Q: The target is a MarR family transcriptional regulator from Methanobrevibacter.

Target sequence: MVEKNWKDDRIVLTPINLYMEYILLSYNNFLKEKLDDVSITYGELTYIYNIKYYPSISQRELAETLFVSEANVAKMIKKLVDKGLVKKQKDENNKSRNILTLTDKGEDVFVKINVLTCGWERKITKDLSNDDLFDLKEKLYHLTHESADL

Starting binder: MLMYYKGPENMSKAGRKRHLPYFLENNEALKAAEERLENSDIPVTEEEIEFIKELMEKVSEAIEKILEEEKQ

This is the structural model for those sequences.
Amino acid sequence: MVEKNWKDDRIVLTPINLYMEYILLSYNNFLKEKLDDVSITYGELTYIYNIKYYPSISQRELAETLFVSEANVAKMIKKLVDKGLVKKQKDENNKSRNILTLTDKGEDVFVKINVLTCGWERKITKDLSNDDLFDLKEKLYHLTHESADL
Amino acid sequence: MLMYYKGPENMSKAGRKRHLPYFLENNEALKAAEERLENSDIPVTEEEIEFIKELMEKVSEAIEKILEEEKQ
């Protein structure tokens, strides 16, 4: 297992994307049963988060944000609408644009998963101080924006 | 949106003061989360509700501690 074989030089030489991949795989595994309880997939959760974060986001804007095709977005949004988690409506100022919001049920799902995510973060950061954690989040925020600008 | 929080004892005094706005916002978000989930039709366990209450207690402790430190 990775932890058993790592040396100090591997800490520095391991690329950032590999760290991120291992953490996301662990998060996905932690959430698996909880997502089944509310009948959504991890992919659907990603859409729910982005719709919550960007109020009135359109399907085109969501495709741009997630680096996926508009066809894939449309397919995923249809699933979320059929599950009663998301609603579409036309933008009153631009009728060619559909905007997306969470339903009350979608909000409930978001809130539940967000609470569970807090629990997961507490577990994996147990040996970090809050000051170290906040510093880490500031650095991740910076990297996220630098990455998006490429 | 709920913000992750570990508690005030994991911060320096300067860190607690600098992050007071986040503690206040998180306190309101946690209250809203508890009300929403207690009244929700989706599956929510008692353990999940209790976890929200534990986070609220930690946030309240942080706010109280900062307010006491400001008096000195």

A: All structures and outcomes here are computed predictions about the interface, not measurements.

Q: The first variant makes N10S, R36N, L37W and I52Y in the binder. What do the original residues do?

A: N10 forms a backbone hydrogen bond with target N130. R36 bonds to the target's D104 backbone, makes a salt bridge with D108 and lies against E107 and V111. L37 touches target V111 and K112, and I52 touches target V115. The variant ranks far worse and has no reliable pose. Losing the salt bridge or crowding the helix with aromatic rings could be responsible.

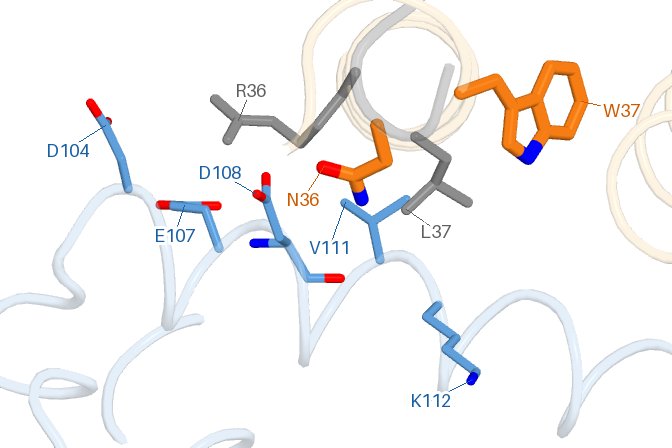
R36N and L37W overlaid on the earlier pose near target D108, V111 and K112, with old side chains gray, new ones orange and target residues blue. Dashes in these pictures mark polar contacts in a single prediction; only those that persist from model to model count as bonds in the text.

Q: What about L2F with H19L?

A: Binder L2 rests on target N114 and V115, and binder H19 on target F134. Predicted binding is essentially unchanged, so the start remains the running best. Both replacements keep those partners and F2 adds target C118, while binder S12 loses its backbone bond to target D131. The gain and loss may cancel.

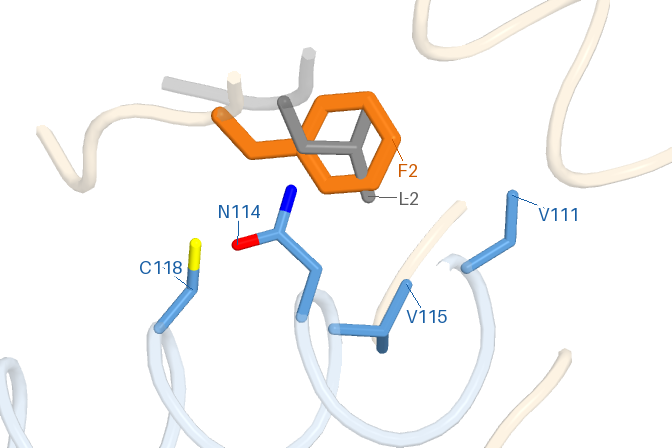
L2F beside target N114, V115 and C118.

Q: How do M11Y and E48R fare?

A: M11, in a binder loop, touches target N130 and F134. E48, in the second helix, pairs with the target's K34 and K112 and contacts L116. Predicted affinity decreases sharply, and the binder cannot be placed with confidence. Arginine facing two lysines is a plausible cause, though the tyrosine may contribute.

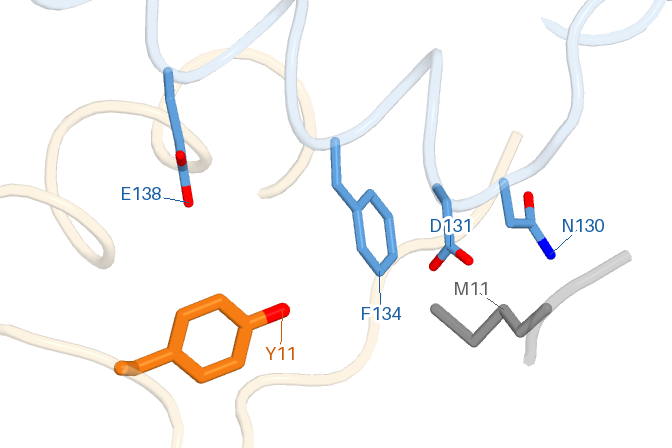
M11Y overlaid on the earlier pose near target N130 and F134.

Q: And M1Y, Y5Q, F51Q and I52W together?

A: M1 contacts target F110, and Y5 grazes target R122 and N130. F51 covers target V115, C118, G119 and R122, sharing V115 with binder I52. This combination is predicted to impair binding severely. No dependable pose emerges, but a polar glutamine and a bulky tryptophan could spoil the second helix's hydrophobic fit.

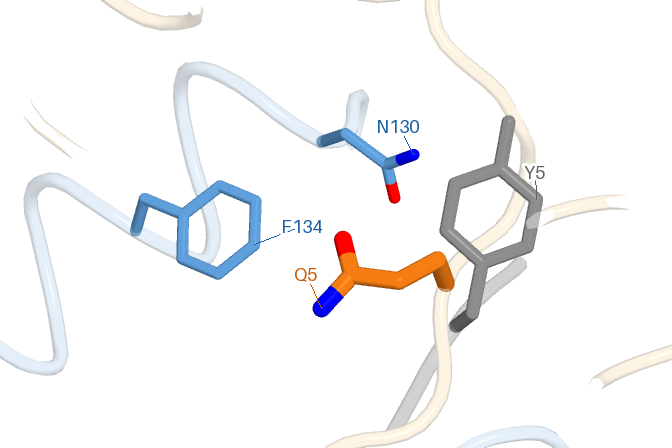
Y5Q with target N130 and F134.

Q: What happens with N10D and F23L?

A: N10 has its backbone bond to target N130, while F23, in the first helix, makes no lasting target contact. The variant ranks better and becomes the running best. D10 lies against target S129, without that backbone bond in this model, and binder Y22 now reaches target F134. A smaller neighbor might let Y22 settle there, but neither edit can be credited alone.

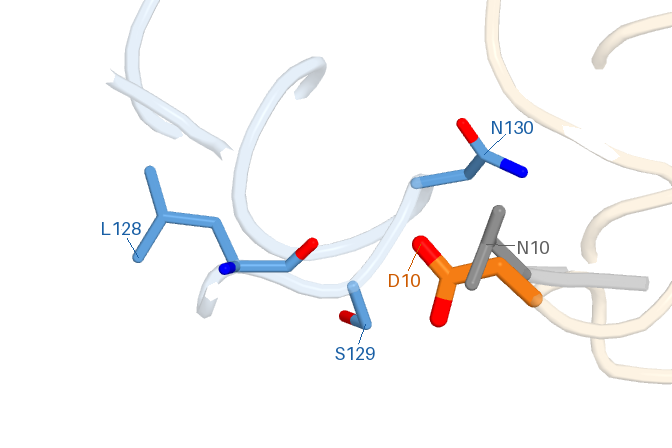
N10D beside target L128, S129 and N130.

Q: With those two carried forward, what does Y5V do?

A: Binder Y5 only brushes target R122. Predicted binding is about the same, and the edit is not kept. Valine has no persistent target contact, and binder S12 loses a hydrogen bond to target D131. The ring apparently contributes little in this setting.

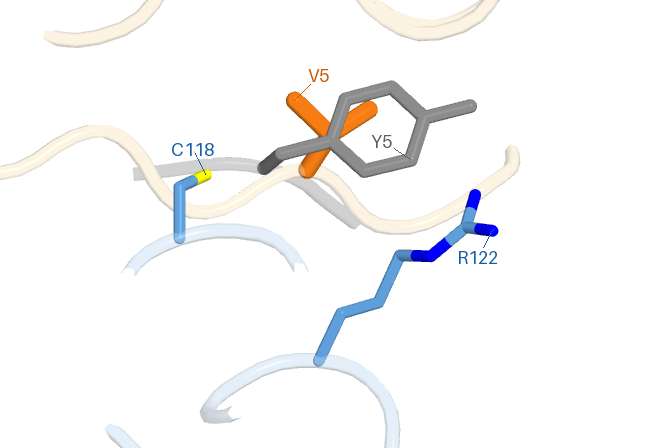
Y5V with target C118 and R122.

Q: What about A62I?

A: A62, in the binder's second helix, has no regular partner on the target. Predicted affinity increases, and A62I joins the running best. Isoleucine only grazes target N130, but binder M3 gains target L133 and binder L55 gains target C118. Polar links to target K34, D131 and E138 drop away. The larger side chain may act indirectly, shifting the binder toward closer hydrophobic packing.

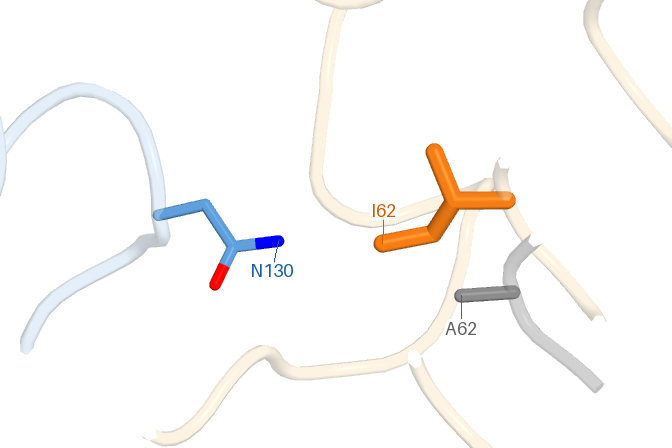
A62I near target N130.

Q: How does a variant with Y4N, H19F, P43A and E48D compare?

A: Y4 lies on target R122 and H19 on target F134. The P43 backbone and the E48 side chain both engage target K112, and E48 also touches target L116. The variant ranks far worse. N4 hydrogen-bonds to R122 and touches target C118, F19 stays on F134, and both K112 links survive. However, D48 misses L116, and binder M3 leaves target L133. Aspartate may be too short here, although the edits cannot be separated.

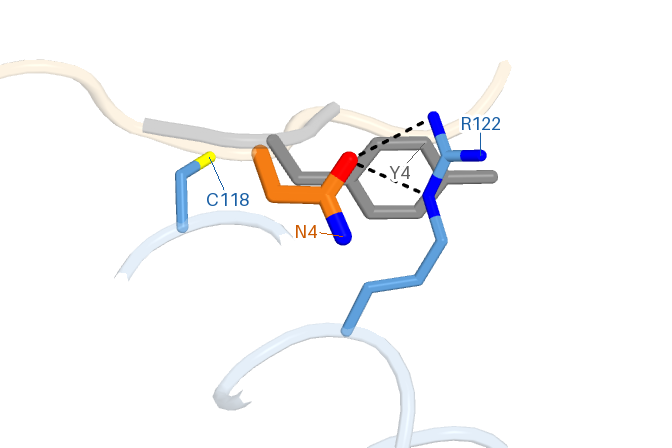
Y4N beside target C118 and R122.

Q: And H19Y with K58D?

A: H19 sits against target F134, while K58, in the second helix, has no stable target contact. Predicted binding is reduced. Y19 keeps F134 and bonds to target D131, and D58 forms a salt bridge with target R122. Meanwhile, binder F51 comes off target C118 and R122, and binder D10 loses a bond to target N130. The new polar links may not repay those losses.

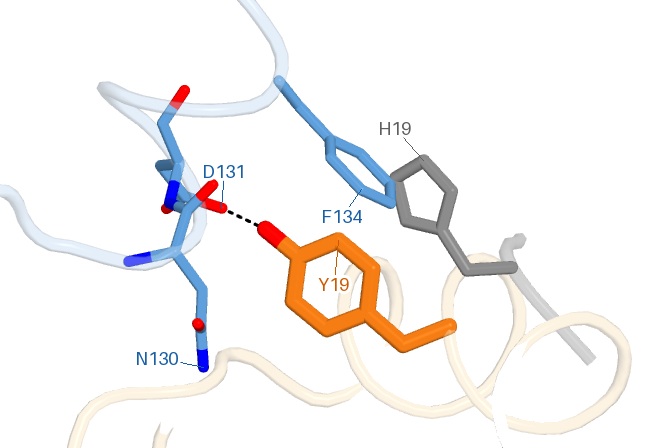
H19Y with target N130, D131 and F134.

Q: What does L2R do on its own?

A: L2, in the binder's opening loop, nestles against target N114 and V115. The variant ranks worse. Arginine leaves that site and merely skims target E121 and K137, while binder M1 loses target Y53. A nonpolar side chain probably helps hold this end of the chain in place.

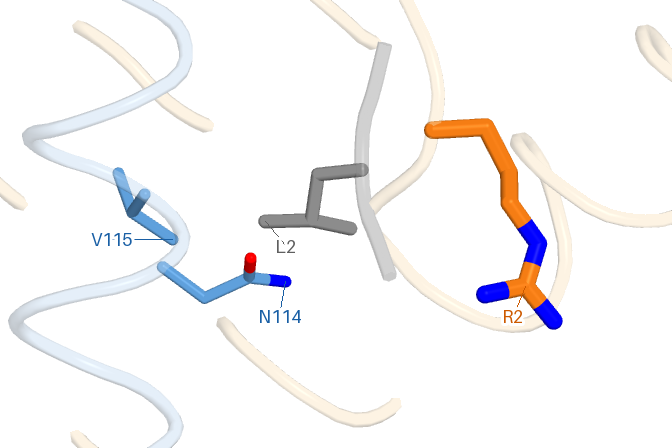
L2R with target N114 and V115.

Q: And F51V alone?

A: The binder's F51 ring spans target V115, C118, G119 and R122. Predicted affinity decreases. Valine reaches only V115, binder E48 ends up near the like-charged target D37, and binder R36 loses its bond to target D104. Being hydrophobic seems insufficient without the size to cover this stretch of helix.

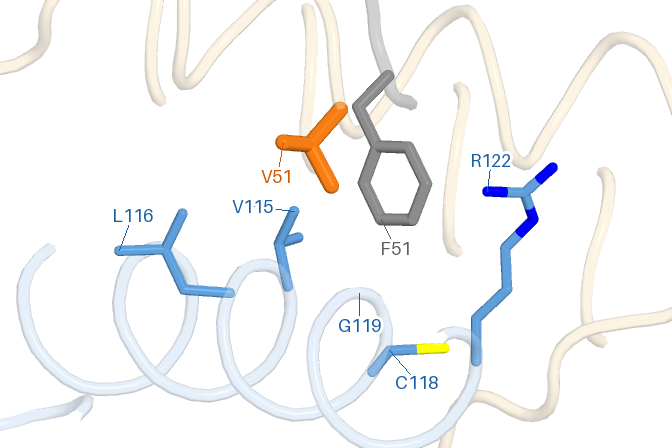
F51V beside target V115, C118, G119 and R122.

Q: What comes of L2M, Y5G, S12Y and E48K?

A: In the running best, L2 touches target N114 and V115, Y5 rests on target N130 and F134, S12 brushes target D131, and E48 pairs with target K112. Predicted binding is greatly reduced, with no trustworthy pose. Reversing the charge at position 48 is again a suspect, and glycine could also loosen the loop.

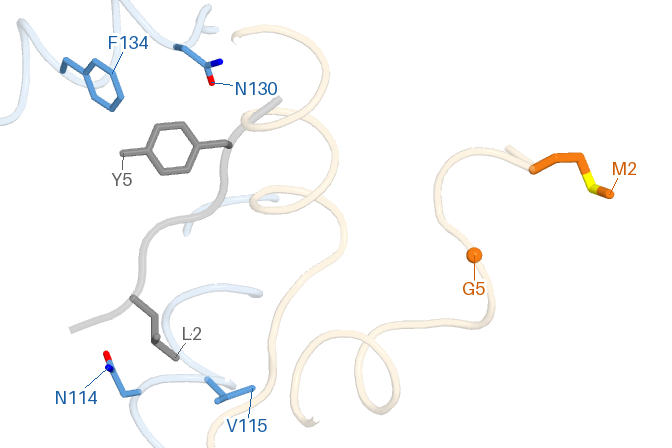
L2M and Y5G overlaid on the earlier pose near target N114, V115, N130 and F134.

Q: How about M3Y, A33V, E48D and E54Y?

A: M3 contacts target L133 and F134, and A33 grazes target V111. E48 and E54 form salt bridges with target K112 and R122, respectively. The variant ranks far worse. Y3 trades F134 for target K137, and V33 settles on V111. D48 keeps its salt bridge but loses target L116, while Y54 touches R122 without a charge to pair with it. Any of these losses could matter.

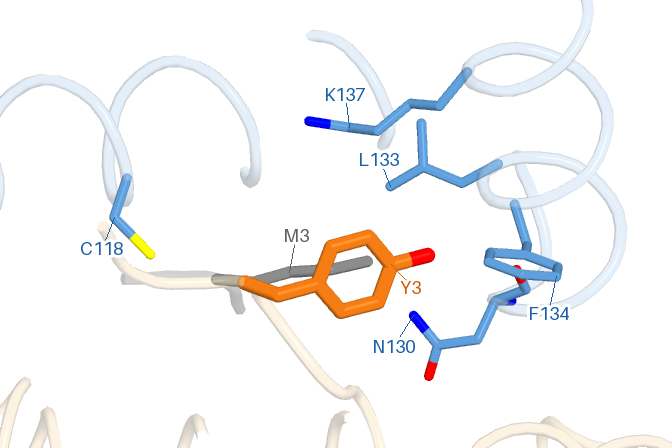
M3Y near target L133, F134 and K137.

Q: What do L2F and H19L do on the current running best?

A: L2 still contacts target N114 and V115, and H19 target F134. Here the pair is predicted to impair binding. Those contacts persist and F2 again adds target C118, so the contacts do not explain the drop. A pair that is neutral in one design need not be neutral in another.

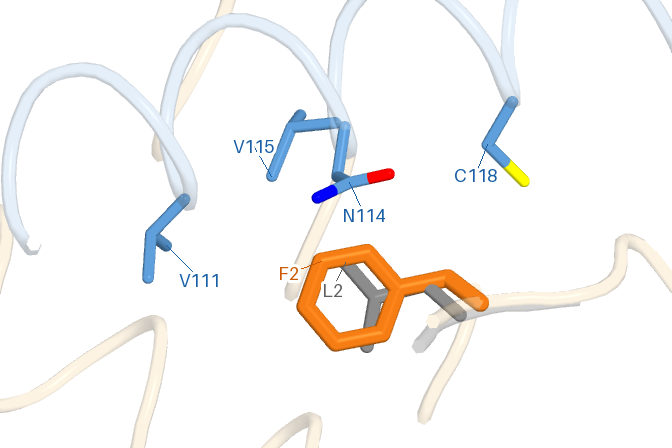
L2F with target V111, N114, V115 and C118.

Q: And M3F with I42N?

A: M3 lies on target L133 and F134. I42, in the loop between the binder's helices, fits against target D108, V109 and K112. Predicted affinity decreases steeply. F3 swaps F134 for target K137, as tyrosine does, and N42 retains only K112. Flexible methionine may fit better than a ring, and asparagine probably cannot replace isoleucine's nonpolar bulk.

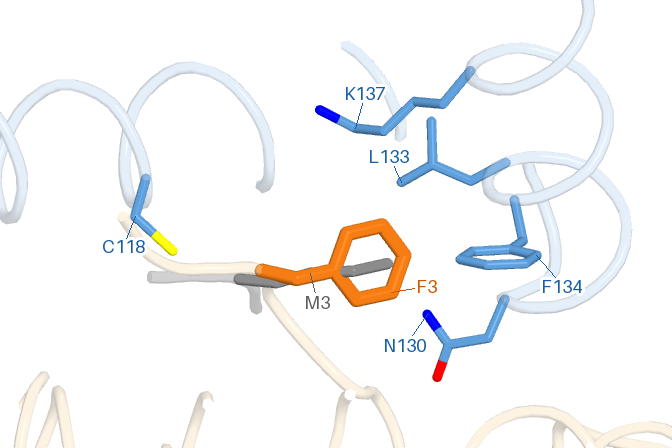
M3F beside target L133, F134 and K137.

Q: What happens when Y5V, H19Y, N27S and K58D are combined?

A: Y5 touches target N130 and F134, H19 also touches F134, and neither N27 nor K58 has a lasting target contact. Predicted binding is improved, and all four edits enter the running best. V5 and Y19 both rest on F134, and Y19 hydrogen-bonds to target E138. S27 and D58 have no regular target partners. Binder L2 gains a backbone bond to target N114, and binder Y4 reaches target C118.

Since H19Y with K58D ranks worse as a pair, Y5V, N27S or both appear to change its effect. Perhaps the smaller valine leaves room for Y19 to turn toward E138.

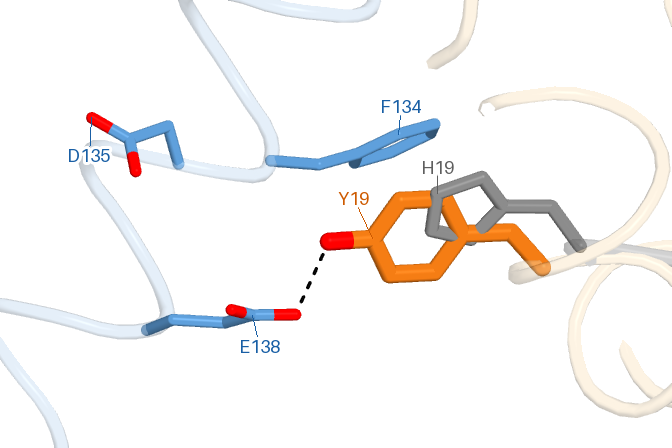
H19Y with target F134, D135 and E138.

Q: From there, what about M1F, M11G, I42T and F51L?

A: M1 contacts target Y49, Y53 and F110, and M11 target N130 and F134. I42 sits on target D108, V109 and K112, and F51 on target C118, G119 and R122. This variant ranks far worse. F1 keeps its partners, but G11 loses contact, and the backbone bonds from binder G7 and D10 to N130 disappear. T42 only skims its site, and L51 touches just target V115 and G119. Shrinking three packing residues at once is the likely cost.

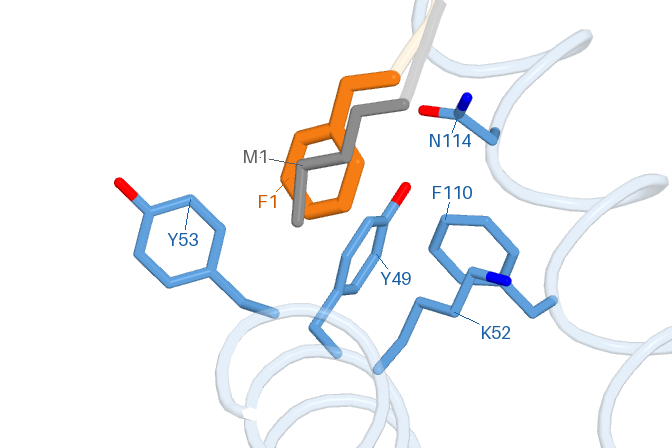
M1F beside target Y49, Y53 and F110.

Q: How do Y19R and I62A fare?

A: Y19 lies against target F134 and bonds to target E138, while I62 lightly touches target N130. Predicted binding is reduced. R19 contacts N130 and F134 but does not pair with E138, despite its charge, and A62 has no stable contact. Binder V5 also leaves F134. Both edits change positions involved in earlier gains, so either could be responsible.

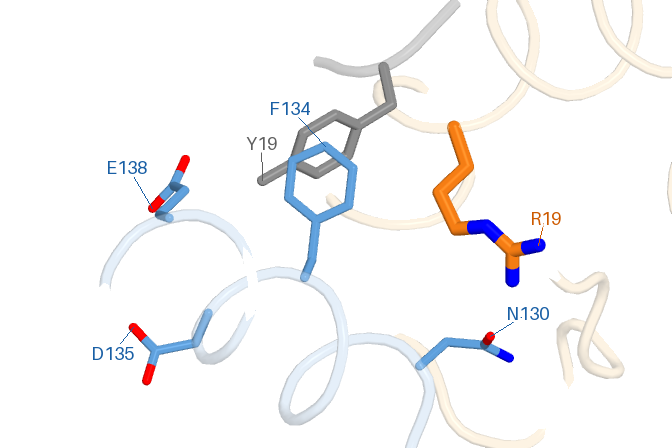
Y19R near target N130, F134 and E138.

Q: What does A33W do?

A: A33, in the binder's first helix, just reaches target V111. The edit is predicted to impair binding. Tryptophan spreads across target F110, V111, N114 and V115, but binder M1 loses F110 and binder L2 loses its bond and packing with N114. The ring seems to compete for surface the binder already uses.

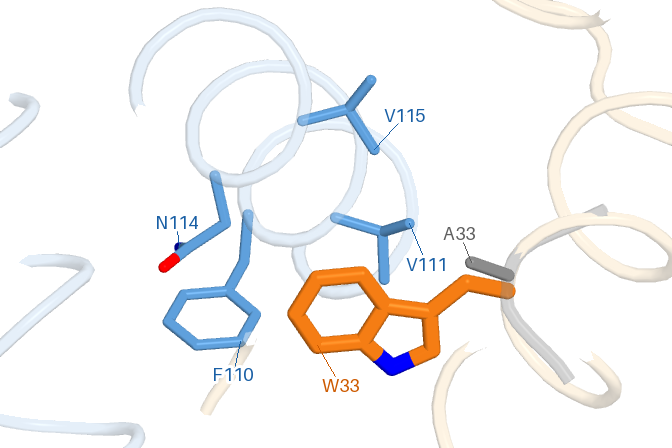
A33W with target F110, V111, N114 and V115.

Q: Which design comes out best overall?

A: The one carrying Y5V, N10D, H19Y, F23L, N27S, K58D and A62I. It ranks far better than the start, and its interface is predicted with confidence.

Its sequence: MLMYVKGPEDMSKAGRKRYLPYLLENSEALKAAEERLENSDIPVTEEEIEFIKELMEDVSEIIEKILEEEKQ

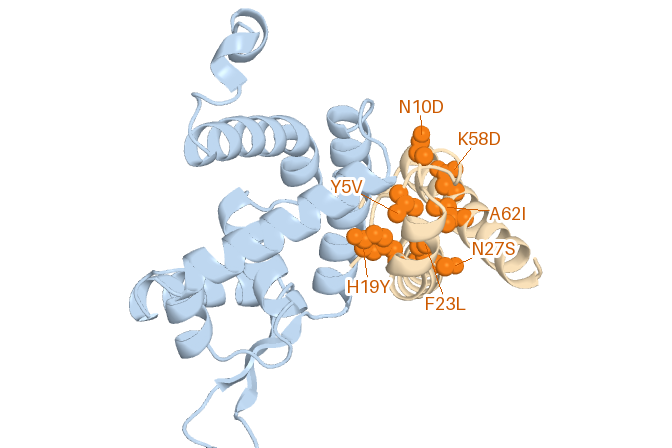
The whole final complex, with the target pale blue, the binder pale orange and side chains that differ from the start as orange spheres.

Q: So what does this target want from a binder?

A: The predictions favor nonpolar packing along the target's helices, bordered by matching polar groups. In the binder's opening loop, that means M1 on the target's aromatic Y49, Y53 and F110, leucine at position 2 on target N114 and V115, and Y4 on target C118 and R122. Binder M3, V5, M11 and Y19 gather around target F134, with the tyrosine also bonding to target E138, though its benefit appears only alongside other edits. The backbones of binder K6, G7, D10 and S12 hold target N130 and D131.

Further along, the predictions favor keeping hydrophobic L37, I42 and I52 and a broad ring at position 51. Isoleucine is preferred to alanine at 62, even with little direct contact. Charges are complementary: binder R18 and R36 meet target E138 and D108, binder E48 meets target K34 and K112, and binder E54 meets target R122.

Single edits argue against arginine at binder position 2, valine at 51 and tryptophan at 33. Combined edits suggest, less firmly, avoiding a positive or shorter side chain at 48, a ring at 3 and a polar residue at 42. Added contacts do not reliably improve predicted binding, especially when they displace existing ones.